Client: The target is a DUF2190 family protein from Candidatus Pacearchaeota archaeon, and the binder is an antibody Fv.
Target sequence: MSTPFNPTLVVTRKCNADLSSSDWLLVSCVGDDDIEVAGTTSTATGDLCIGALTNDVADGSSTEVYVPVQMGGMIKVLVGTGGITAGDLAMADDDGTAIDVATGKYAFGIALETHAAGDVGAFLFAPSYYEEG
Starting VH and VL, each numbered sequentially along its own chain: VH: EVQLQESGPSLVKPSQTLSLTCSVTGDSVSYHYWSWIRKFPGNKLEYMGYIKPSGRIGYHPSLKSRISITRDTSKNQHYLQLSSVTTEDTATYYCANEDRGYWGEGTLVTVSA VL: DIVLTQSPATLSVTPGDSVSLSCRASQSVGRGLHWYQQKSHESPRLLIKYLSMRASGIPSRFSGSGSGTDFTLSINSVETEDFGMYFCQQLRGWPFTFGGGTKLEIK

The predicted pose of the binder on its target:
């Protein structure tokens, strides 16, 4: 007998930037073996994400930092302003938080529950391009 | 760079409808959460309502019967309508995407006979 | 409605001092709390979002901390451009609400 599965693929990724105060934020690849908080420097709102950071990474170093990234299954992401409704597609805002997807942008996944802004929300990680209506 | 600019009347008579336009440049109104926030005399801020990319809308409960927030993606604008205004609606009105730090300059609207 | 109570109402300091501004919520808002600065005749400026995340372009002398109901904005070594009004805003419960503000003024 089994309960519902929530397998989480967590993979260590290298980052060459300070990730302090970046708990539960979405990240994107920005080079060979390098990541950034999605939407902040080389990427923009609704660009493709590879996953989300986990708990607080208190490291002020600008040199190689290895961090766990939730890259599959159910992931936890800080929900941005406006919240998110269960079943809606979500994208990264320009601060790595989860917001409603917009036409012409990449969704990183589907909200599994309704969440208010500031919640660490549950999402199915399933990157896709959101087609215009 | 993203810029927001409010436009509309600065003086409105009681019982009329206040209509304001927010023009957005440097970004699309269909991609983000957009809000109206007003600041009363005495520095009290009130979050009036918002519209999400999905088209979902939230209105402050005290304004629900007389507020409308809409957008026009072809003009890249979003709008506030507040009906049946009284002198208590005198305030500086801001359009904003506040969680990204974008605010219009604000427009003072005075409601007076 | 979630009430945010800011204290003190006014804080008089000399440039170079370090200060802490308090915001207390009537019920838990989790990480759903932002801090703004507003100077005379200007629009609000976002400083801190989601409890502790500095907004883009905000100097590191600004930091946010706290827990579900008690929040602090810290300014390390106040500069002359930091004087003005500071507001907290909660985004956890609808309607979203603001605190009454703390005026930071020169001694």
């Amino acid at each position: 007998m089994s309960t519902p599965f929530n397998p989480t693929l967590v993979v260590t990724r290298k980052c060459n930037a300070d990730l302090s105060s970046s708990d539960w934020l979405l990240v994107s690849c920005v080079g060979d073996d390098d990541i950034e908080v999605a939407g902040t420097t080389s990427t923009a709102t609704g660009d493709l994400c590879i996953g989300a950071l986990t708990n607080d990474v208190a490291d002020g170093s600008s040199t190689e930092v290895y961090v766990p990234v939730q890259m599959g299954g159910m992931i936890k992401v800080l929900v941005g302003t406006g919240g998110i409704t269960a079943g809606d597609l979500a994208m990264a805002d320009d601060d790595g938080t989860a917001i409603d997807v917009a036409t012409g942008k990449y969704a990183f996944g589907i909200a599994l529950e309704t969440h208010a802004a500031g919640d660490v929300g549950a999402f199915l990680f399933a990157p896709s391009y959101y087609e215009e209506g | 760079e993203v810029q927001l600019q409010e436009s509309g009347p600065s003086l409105v008579k009681p019982s009329q409808t206040l209509s304001l336009t927010c023009s957005v440049t440097g970004d699309s109104v269909s991609y983000h959460y957009w809000s109206w926030i007003r600041k009363f005399p005495g520095n009290k801020l009130e979050y009036m309502g918002y519209i999400k990319p999905s088209g979902r809308i939230g209105y402050h409960p005290s304004l629900k019967s007389r507020i409308s927030i809409t957008r026009d993606t072809s003009k890249n604008q979003h709008y506030l309508q507040l009906s049946s205004v009284t002198t208590e609606d005198t305030a500086t009105y801001y359009c904003a995407n506040e969680d990204r730090g974008y605010w219009g300059e604000g427009t003072l609207v005075t409601v007076s006979a | 409605d979630i009430v945010l109570t800011q204290s003190p109402a006014t804080l008089s300091v000399t440039p170079g001092d370090s200060v802490s501004l308090s915001c207390r919520a009537s019920q838990s808002v989790g990480r759903g709390l932002h801090w703004y600065q507003q100077k005379s005749h200007e629009s609000p400026r976002l400083l801190i979002k989601y409890l502790s995340m500095r907004a883009s372009g905000i100097p590191s002398r600004f930091s946010g901390s706290g827990s579900g109901t008690d929040f602090t904005l810290s300014i390390n070594s106040v500069e002359t451009e930091d004087f003005g009004m500071y507001f907290c805003q909660q985004l956890r419960g609808w309607p979203f609400t603001f605190g009454g503000g703390t005026k930071l003024e020169i001694k």
Everything here, structures and binding effects alike, is computed; no binder has been made or tested.

Client: Start with VH p.Ser54Arg in CDR-H2 together with VL p.Ser52Asn in CDR-L2. Does this pair reduce the binder's affinity for the target?

Consultant: No, it is predicted to raise it, and this mutant becomes the template. VH Ser54 makes one hydrogen bond to the target's Asp100. Arg54 instead forms a salt bridge with the target's Asp88 and packs against its Val101 and Tyr130. VL Ser52 hardly contacts the target's Ser21, while Asn52 hydrogen-bonds to it through its own backbone. A long, positive side chain plausibly suits the acidic patch facing CDR-H2, but the two mutations are not separated.

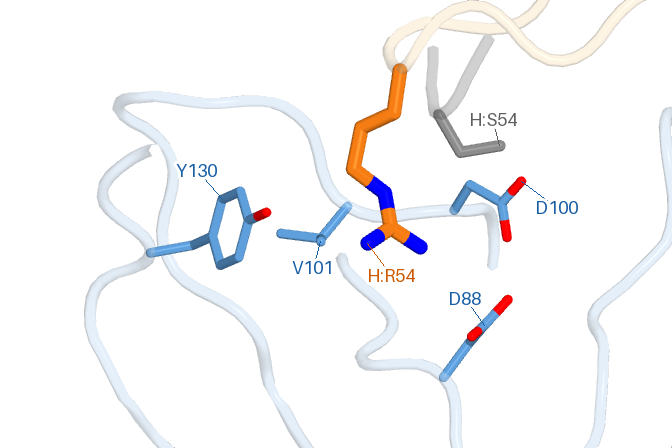
Close-up of VH p.Ser54Arg, with the old side chain in gray, the new one in orange, and the target's Asp88, Asp100, Val101 and Tyr130 in blue. Dashes in these pictures mark polar contacts in a single prediction; some don't hold up in repeat predictions, and the text doesn't count them.

Client: Next, three VH mutations at once: p.Tyr31Met in CDR-H1, p.Arg54His in CDR-H2 and p.Arg100Trp in CDR-H3. Would they hurt how this binder sticks to the target?

Consultant: Yes, they're predicted to hurt badly, so the template stays. Met31 still packs on the target's Lys105 but loses a backbone hydrogen bond to Thr45. His54 keeps Tyr130 and bonds to the backbone of Val101, but gives up the salt bridge with Asp88. Trp100 still packs on the target's Asp94 without the salt bridge Arg100 makes there. Losing two charge pairs with target acids is a likely cause, though no single mutation can be blamed.

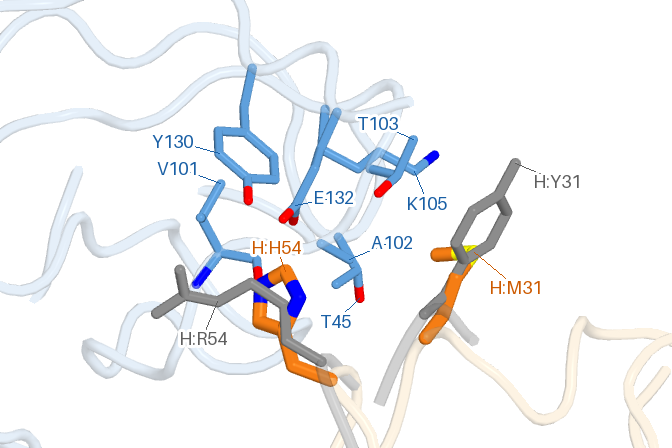
Close-up of VH p.Arg54His and p.Tyr31Met, with the target's Thr45, Val101, Ala102, Thr103, Lys105, Tyr130 and Glu132.

Client: Now VH p.Tyr33Val in CDR-H1 with VH p.Lys52Leu in CDR-H2. Does the pair reduce the binder's affinity for the target?

Consultant: No, predicted affinity seems steady, and the template is kept. Val33 packs on the target's Thr81, as Tyr33 does. Leu52 loses much more: Lys52 hydrogen-bonds to the backbone of the target's Gly82 and Gly83 and pairs with Asp100, whereas Leu52 only grazes Gly82 and Asp100. In the model, VH Arg54 picks up a salt bridge with Asp100, which may offset part of that loss.

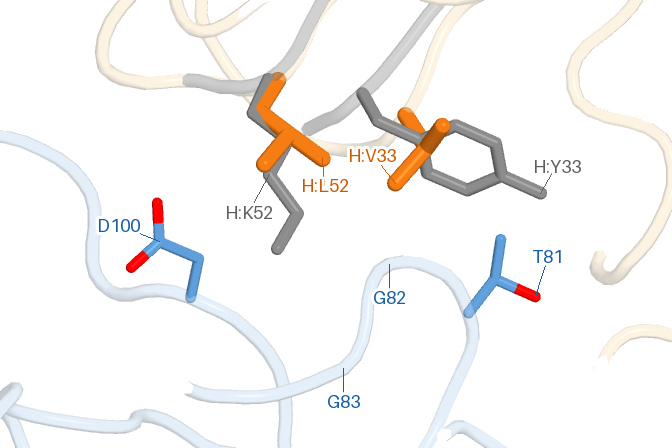
Close-up of VH p.Lys52Leu and p.Tyr33Val, with the target's Thr81, Gly82, Gly83 and Asp100.

Client: Take VH p.Tyr31Asn in CDR-H1 and VL p.Arg92His in CDR-L3. Would this mutant bind the target weaker than the template, or stronger?

Consultant: Stronger, most likely, and it becomes the new template. The contacts don't make the reason obvious. Asn31 gives up the backbone bond to the target's Thr45 and the packing on Lys105, leaving only faint contact. VL His92 keeps its packing on the target's Ala116 and swaps a salt bridge with Asp119 for a hydrogen bond to the backbone of Ala117. Nearby, VL Arg31 gains packing on Leu78 and a backbone-to-backbone bond with Gly118. Which mutation matters more is unresolved.

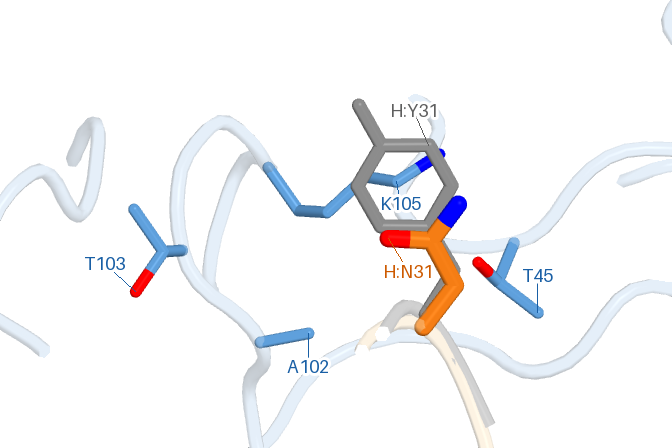
Close-up of VH p.Tyr31Asn, with the target's Thr45, Ala102, Thr103 and Lys105.

Client: What about VH p.Ser30Ile alone, in CDR-H1? Is it expected to be affinity-enhancing or affinity-reducing?

Consultant: Expected to be neither, so the template is unchanged. Ser30 has only slight contact with the target's Ala102, and so does Ile30. The modelled charge pairs do shift: VH Arg56 loses its bridges to the target's Asp88 and Asp100, while VH Arg54 gains one to Asp100. A residue at the rim of the contact probably has little influence.

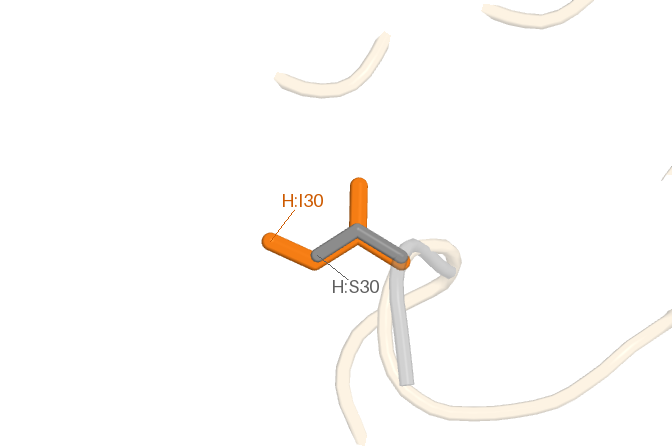
Close-up of VH p.Ser30Ile, where no target residue is close enough to be drawn.

Client: Consider VH p.Tyr33Asn in CDR-H1 with VL p.Tyr50Gln in CDR-L2. Is binding to the target preserved in this mutant?

Consultant: No, it's predicted to be strongly reduced, and the template stays. VL Tyr50 packs on the target's Leu78, Gly80 and Thr97 and hydrogen-bonds to Thr81, including its backbone. VH Tyr33 packs on that same Thr81. The model cannot place either replacement reliably, so their new contacts are unknown. Both mutations trade an aromatic ring for a smaller polar group, which probably weakens packing around Thr81.

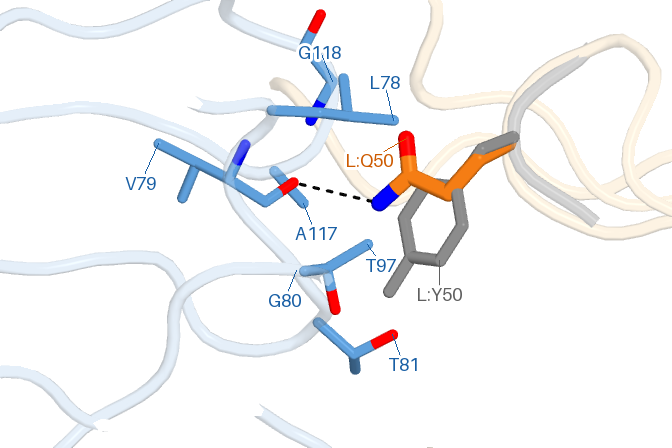
Close-up of VL p.Tyr50Gln, with the target's Leu78, Val79, Gly80, Thr81, Thr97, Ala117 and Gly118.

Client: VH p.Asp99Tyr in CDR-H3 and VL p.Arg31Ser in CDR-L1: do they reduce the binder's affinity for the target?

Consultant: Yes, the predicted drop is large, and the template stays. VH Asp99 hydrogen-bonds to the target's Thr81, despite sitting near the like-charged Asp93. Tyr99 packs on Thr81 but loses that bond. VL Ser31 keeps the backbone bond and packing at Gly118 but no longer reaches Leu78, presumably because it is shorter. The two effects can't be told apart.

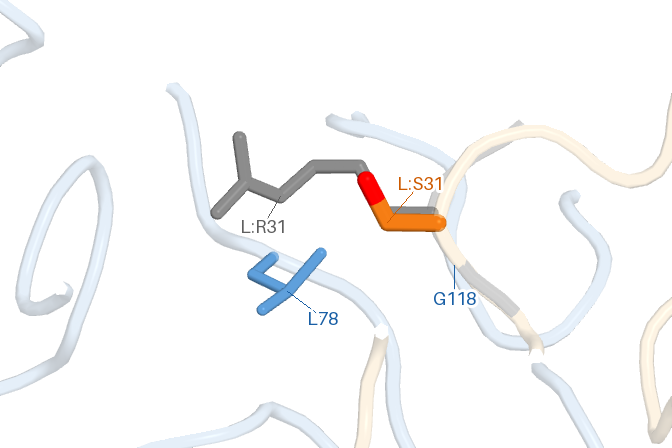
Close-up of VL p.Arg31Ser, with the target's Leu78 and Gly118.

Client: Would VH p.Pro53Ser in CDR-H2 plus VL p.Met53Gln in CDR-L2 hurt how this binder sticks to the target?

Consultant: Yes, they're predicted to hurt, and the template is retained. VH Pro53 packs on the target's Ala102; the smaller Ser53 only skims Asp100, Val101 and Ala102. VL Gln53 still packs on the target's Leu25, as Met53 does. The clearer contact loss is on the VH side, but that doesn't prove it drives the result.

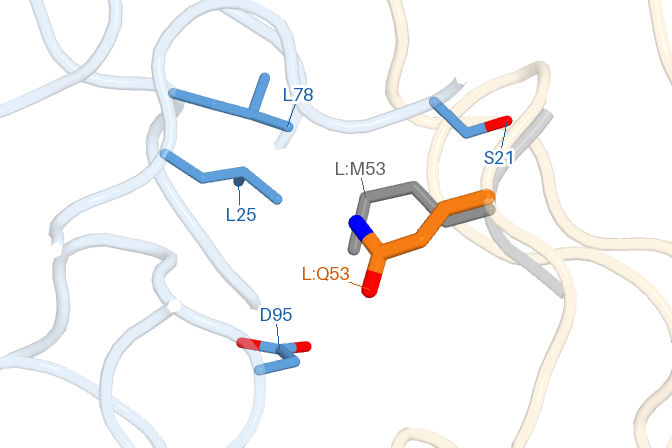
Close-up of VL p.Met53Gln, with the target's Ser21, Leu25, Leu78 and Asp95.

Client: Two VL mutations now: p.Arg31Tyr in CDR-L1 and p.Lys49Arg in the framework. Does the pair reduce the binder's affinity for the target?

Consultant: Yes, affinity seems to decrease in the predictions, so the template stays. The contacts don't explain it. Tyr31 keeps what Arg31 has at the target's Leu78 and Gly118 and adds Val120. Arg49 keeps the packing and salt bridge at Asp95 and adds a bridge to Asp94. More listed contacts don't guarantee a better mutant.

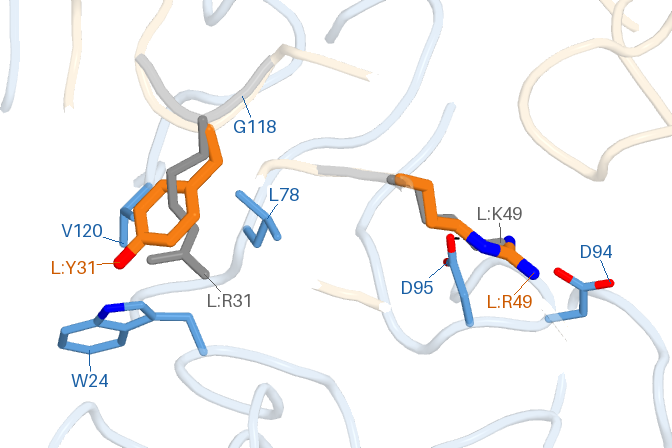
Close-up of VL p.Arg31Tyr and p.Lys49Arg, with the target's Trp24, Leu78, Asp94, Asp95, Gly118 and Val120.

Client: Would the mutant with VH p.Tyr33Asp in CDR-H1 and VL p.His92Tyr in CDR-L3 bind the target weaker than the template, or stronger?

Consultant: Weaker, most likely, and the template is unchanged. VH Asp33 makes only marginal contact with the target's Thr81, where Tyr33 packs, probably because it is small and charged. VL Tyr92 still packs on Ala116 and bonds to Asp119, but loses the bond to the backbone of Ala117. The model also drops the salt bridges from VH Lys52 to Asp100 and from VH Arg56 to Asp88.

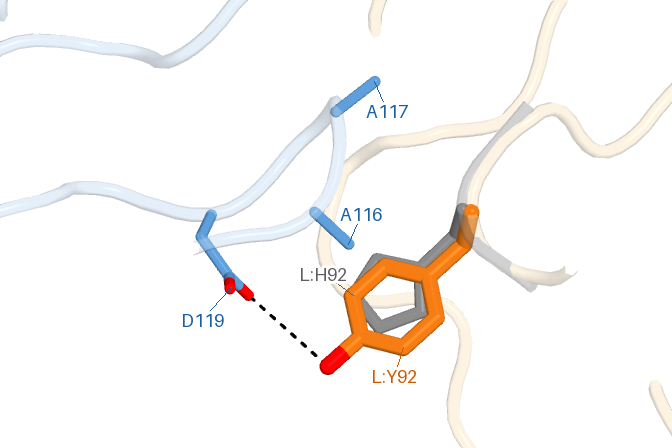
Close-up of VL p.His92Tyr, with the target's Ala116, Ala117 and Asp119.

Client: Then VH p.Asp99Ser in CDR-H3, VL p.Gly32Pro in CDR-L1 and VL p.Lys49Asn in the framework. Are they expected to be affinity-enhancing or affinity-reducing?

Consultant: Expected to be strongly reducing, so the template stays. None of the three new side chains gets a trustworthy position. What is at stake is clear: VH Asp99's hydrogen bond to the target's Thr81, and VL Lys49's salt bridge with Asp95. VL Gly32 barely meets the target. Neutral Asn49 cannot replace a salt bridge, which is one plausible contributor among three.

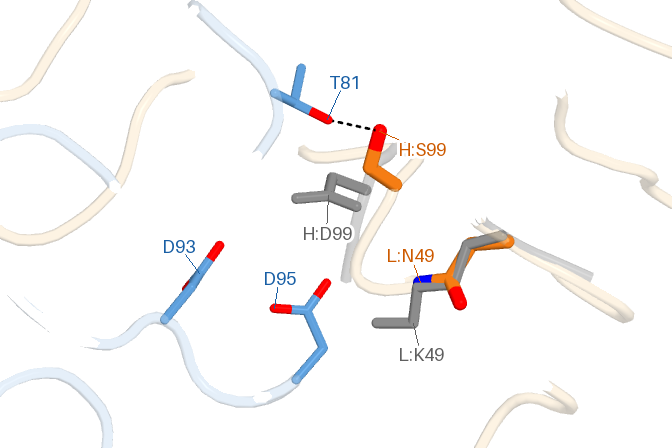
Close-up of VH p.Asp99Ser and VL p.Lys49Asn, with the target's Thr81, Asp93 and Asp95.

Client: Is binding to the target preserved with VL p.Arg31Leu in CDR-L1 and VL p.Leu91Thr in CDR-L3?

Consultant: No, it's predicted to be reduced, and the template holds. Leu31 retains the packing on the target's Leu78 and Gly118 and the backbone bond to Gly118. Leu91 packs on the target's Thr81, while Thr91 merely brushes Thr81 and Ala117. The smaller, more polar Thr91 may fill that spot less well, but the loss of Arg31's charge could also count.

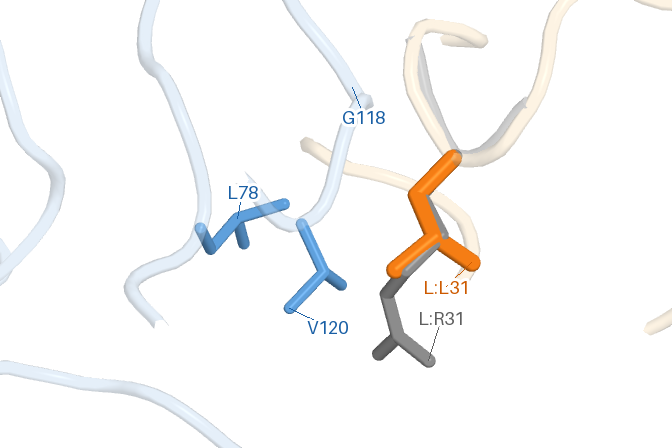
Close-up of VL p.Arg31Leu, with the target's Leu78, Gly118 and Val120.

Client: Does VH p.His32Glu, a single mutation in CDR-H1, reduce the binder's affinity for the target?

Consultant: No, it is predicted to leave it about as is, and the template is kept. His32 packs on the target's Thr45 and hydrogen-bonds to Asp93; Glu32 scarcely touches Thr45. Elsewhere VH Tyr33 gains packing on Gly82 and VH Arg100 a bond to the backbone of Thr43, while VH Arg56 loses its bridge to Asp100. These gains may balance the losses.

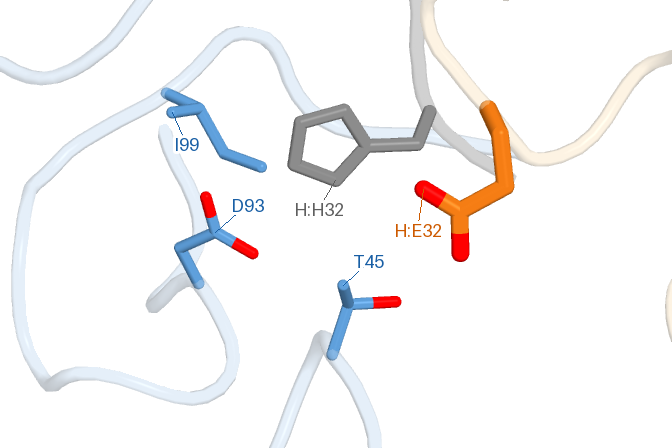
Close-up of VH p.His32Glu, with the target's Thr45, Asp93 and Ile99.

Client: Would VH p.Tyr33Ile in CDR-H1, VH p.Glu98Gln in CDR-H3 and VL p.Tyr50Leu in CDR-L2 together hurt how this binder sticks to the target?

Consultant: Yes, they're predicted to hurt, so the template stays. VL Leu50 still packs on the target's Leu78 and Gly80 and adds Ala117, but loses Thr97 and both hydrogen bonds to Thr81. Its side chain is purely hydrophobic, so it cannot restore those bonds. VH Ile33 packs on Gly82 rather than Thr81, and Gln98 adds only a glancing contact with Thr81. The shares remain unseparated.

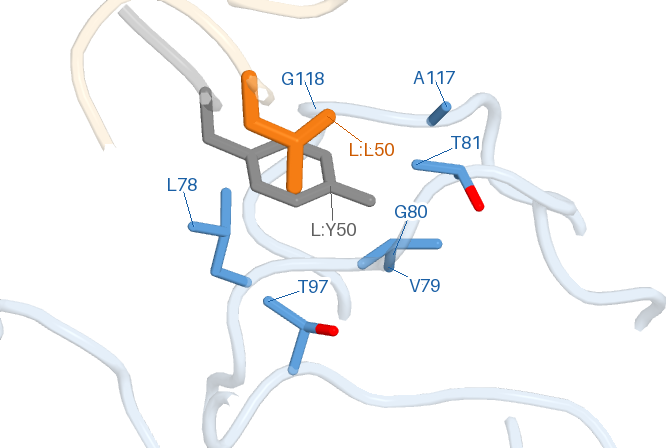
Close-up of VL p.Tyr50Leu, with the target's Leu78, Val79, Gly80, Thr81, Thr97, Ala117 and Gly118.

Client: Try VH p.Lys52Leu in CDR-H2 with VL p.Lys49Tyr in the framework and VL p.Asn52Tyr in CDR-L2. Does this set reduce the binder's affinity for the target?

Consultant: Yes, affinity seems to fall sharply in the predictions, and the template is unchanged. VH Leu52 loses the hydrogen bond to Gly82's backbone and the salt bridge with the target's Asp100. VL Tyr49 packs on Asp95 without Lys49's salt bridge. VL Tyr52 packs on Ser21 but loses the backbone bond. Removing two positive charges that face target acids is a likely factor.

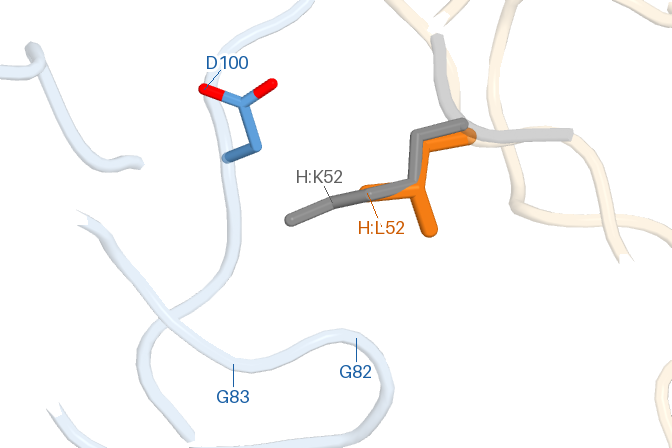
Close-up of VH p.Lys52Leu, with the target's Gly82, Gly83 and Asp100.

Client: Would the VH p.Tyr33Leu mutant, changed only at that CDR-H1 position, bind the target weaker than the template, or stronger?

Consultant: Stronger, most likely, and it becomes the template. As a single mutation, it earns the predicted gain itself. Yet Tyr33 and Leu33 both pack on the target's Thr81, so the contacts don't show why Leu is better. They show only that the aromatic ring isn't needed for that packing.

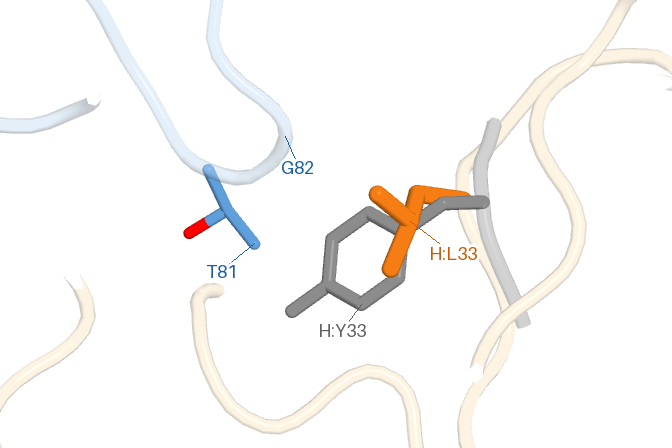
Close-up of VH p.Tyr33Leu, with the target's Thr81 and Gly82.

Client: Now VH p.Ser28Leu in CDR-H1, VH p.Pro53Gln in CDR-H2 and VL p.Gly30Ser in CDR-L1. Are they expected to be affinity-enhancing or affinity-reducing?

Consultant: Expected to be enhancing, and this mutant replaces the template. VH Gln53 keeps the packing on the target's Ala102, adds packing on Asp100 and hydrogen-bonds to Asp100's backbone. VL Ser30 packs on Gly118 and bonds to Asp119, where Gly30 has only faint contact. VH Leu28 has no steady target contact, before or after. The new polar contacts plausibly help, but the three mutations aren't isolated.

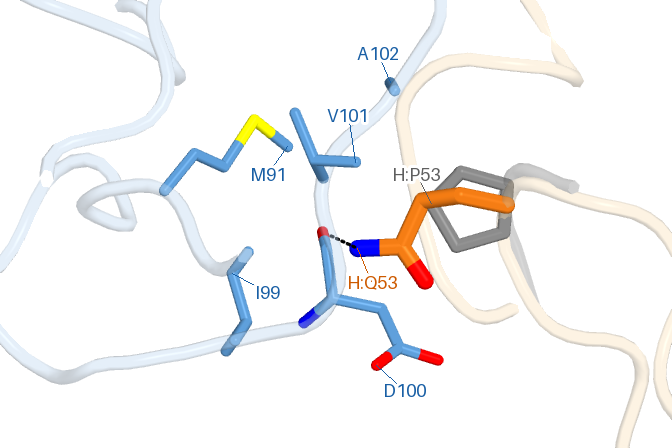
Close-up of VH p.Pro53Gln, with the target's Met91, Ile99, Asp100, Val101 and Ala102.

Client: Which design ends up best overall?

Consultant: That last mutant, predicted to bind far better than the starting design. It carries VH p.Ser28Leu, p.Tyr31Asn, p.Tyr33Leu, p.Pro53Gln and p.Ser54Arg, and VL p.Gly30Ser, p.Ser52Asn and p.Arg92His.
Final VH and VL: VH: EVQLQESGPSLVKPSQTLSLTCSVTGDLVSNHLWSWIRKFPGNKLEYMGYIKQRGRIGYHPSLKSRISITRDTSKNQHYLQLSSVTTEDTATYYCANEDRGYWGEGTLVTVSA VL: DIVLTQSPATLSVTPGDSVSLSCRASQSVSRGLHWYQQKSHESPRLLIKYLNMRASGIPSRFSGSGSGTDFTLSINSVETEDFGMYFCQQLHGWPFTFGGGTKLEIK

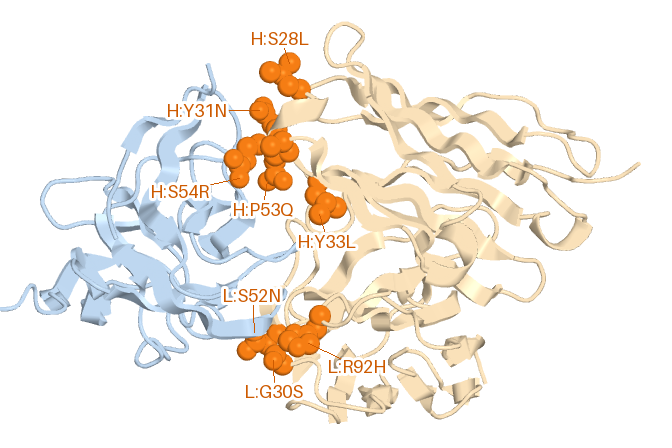
The whole final complex, with the target in pale blue, the binder in pale orange, and the side chains that differ from the start as orange spheres.

Client: So what does this target want from a binder?

Consultant: The predictions favor positive side chains facing its acids: VH Lys52 at Asp100, VH Arg100 at Asp94 and VL Lys49 at Asp95. Mutants losing these charges mostly fare worse, always in combinations; VH p.Lys52Leu with p.Tyr33Val is the neutral exception. Even swapping VL Lys49 for Arg appears in a weaker pair, so charge alone isn't enough.

Around the target's Thr81, they favor keeping VL Tyr50, which both packs and hydrogen-bonds, along with VH Asp99 and VL Leu91. Every mutant altering any of these is predicted weaker, though never as a single mutation. At VH 33, Leu is the clear preference; Asn, Asp and Ile appear only in weaker combinations.

At VH 53, a side chain that can both pack and hydrogen-bond looks promising: Gln appears in a stronger mutant, Ser in a weaker one. VH Arg54, VL Ser30 and VL His92 also arrive in stronger combinations, so their individual value is unproven. VL Arg31 is best kept, since Ser, Tyr and Leu all accompany losses. VH 30 and 32 look tolerant of the one change tried at each.

What to avoid, then, is stripping positive charge opposite the target's acids, or trading away the groups that hold Thr81.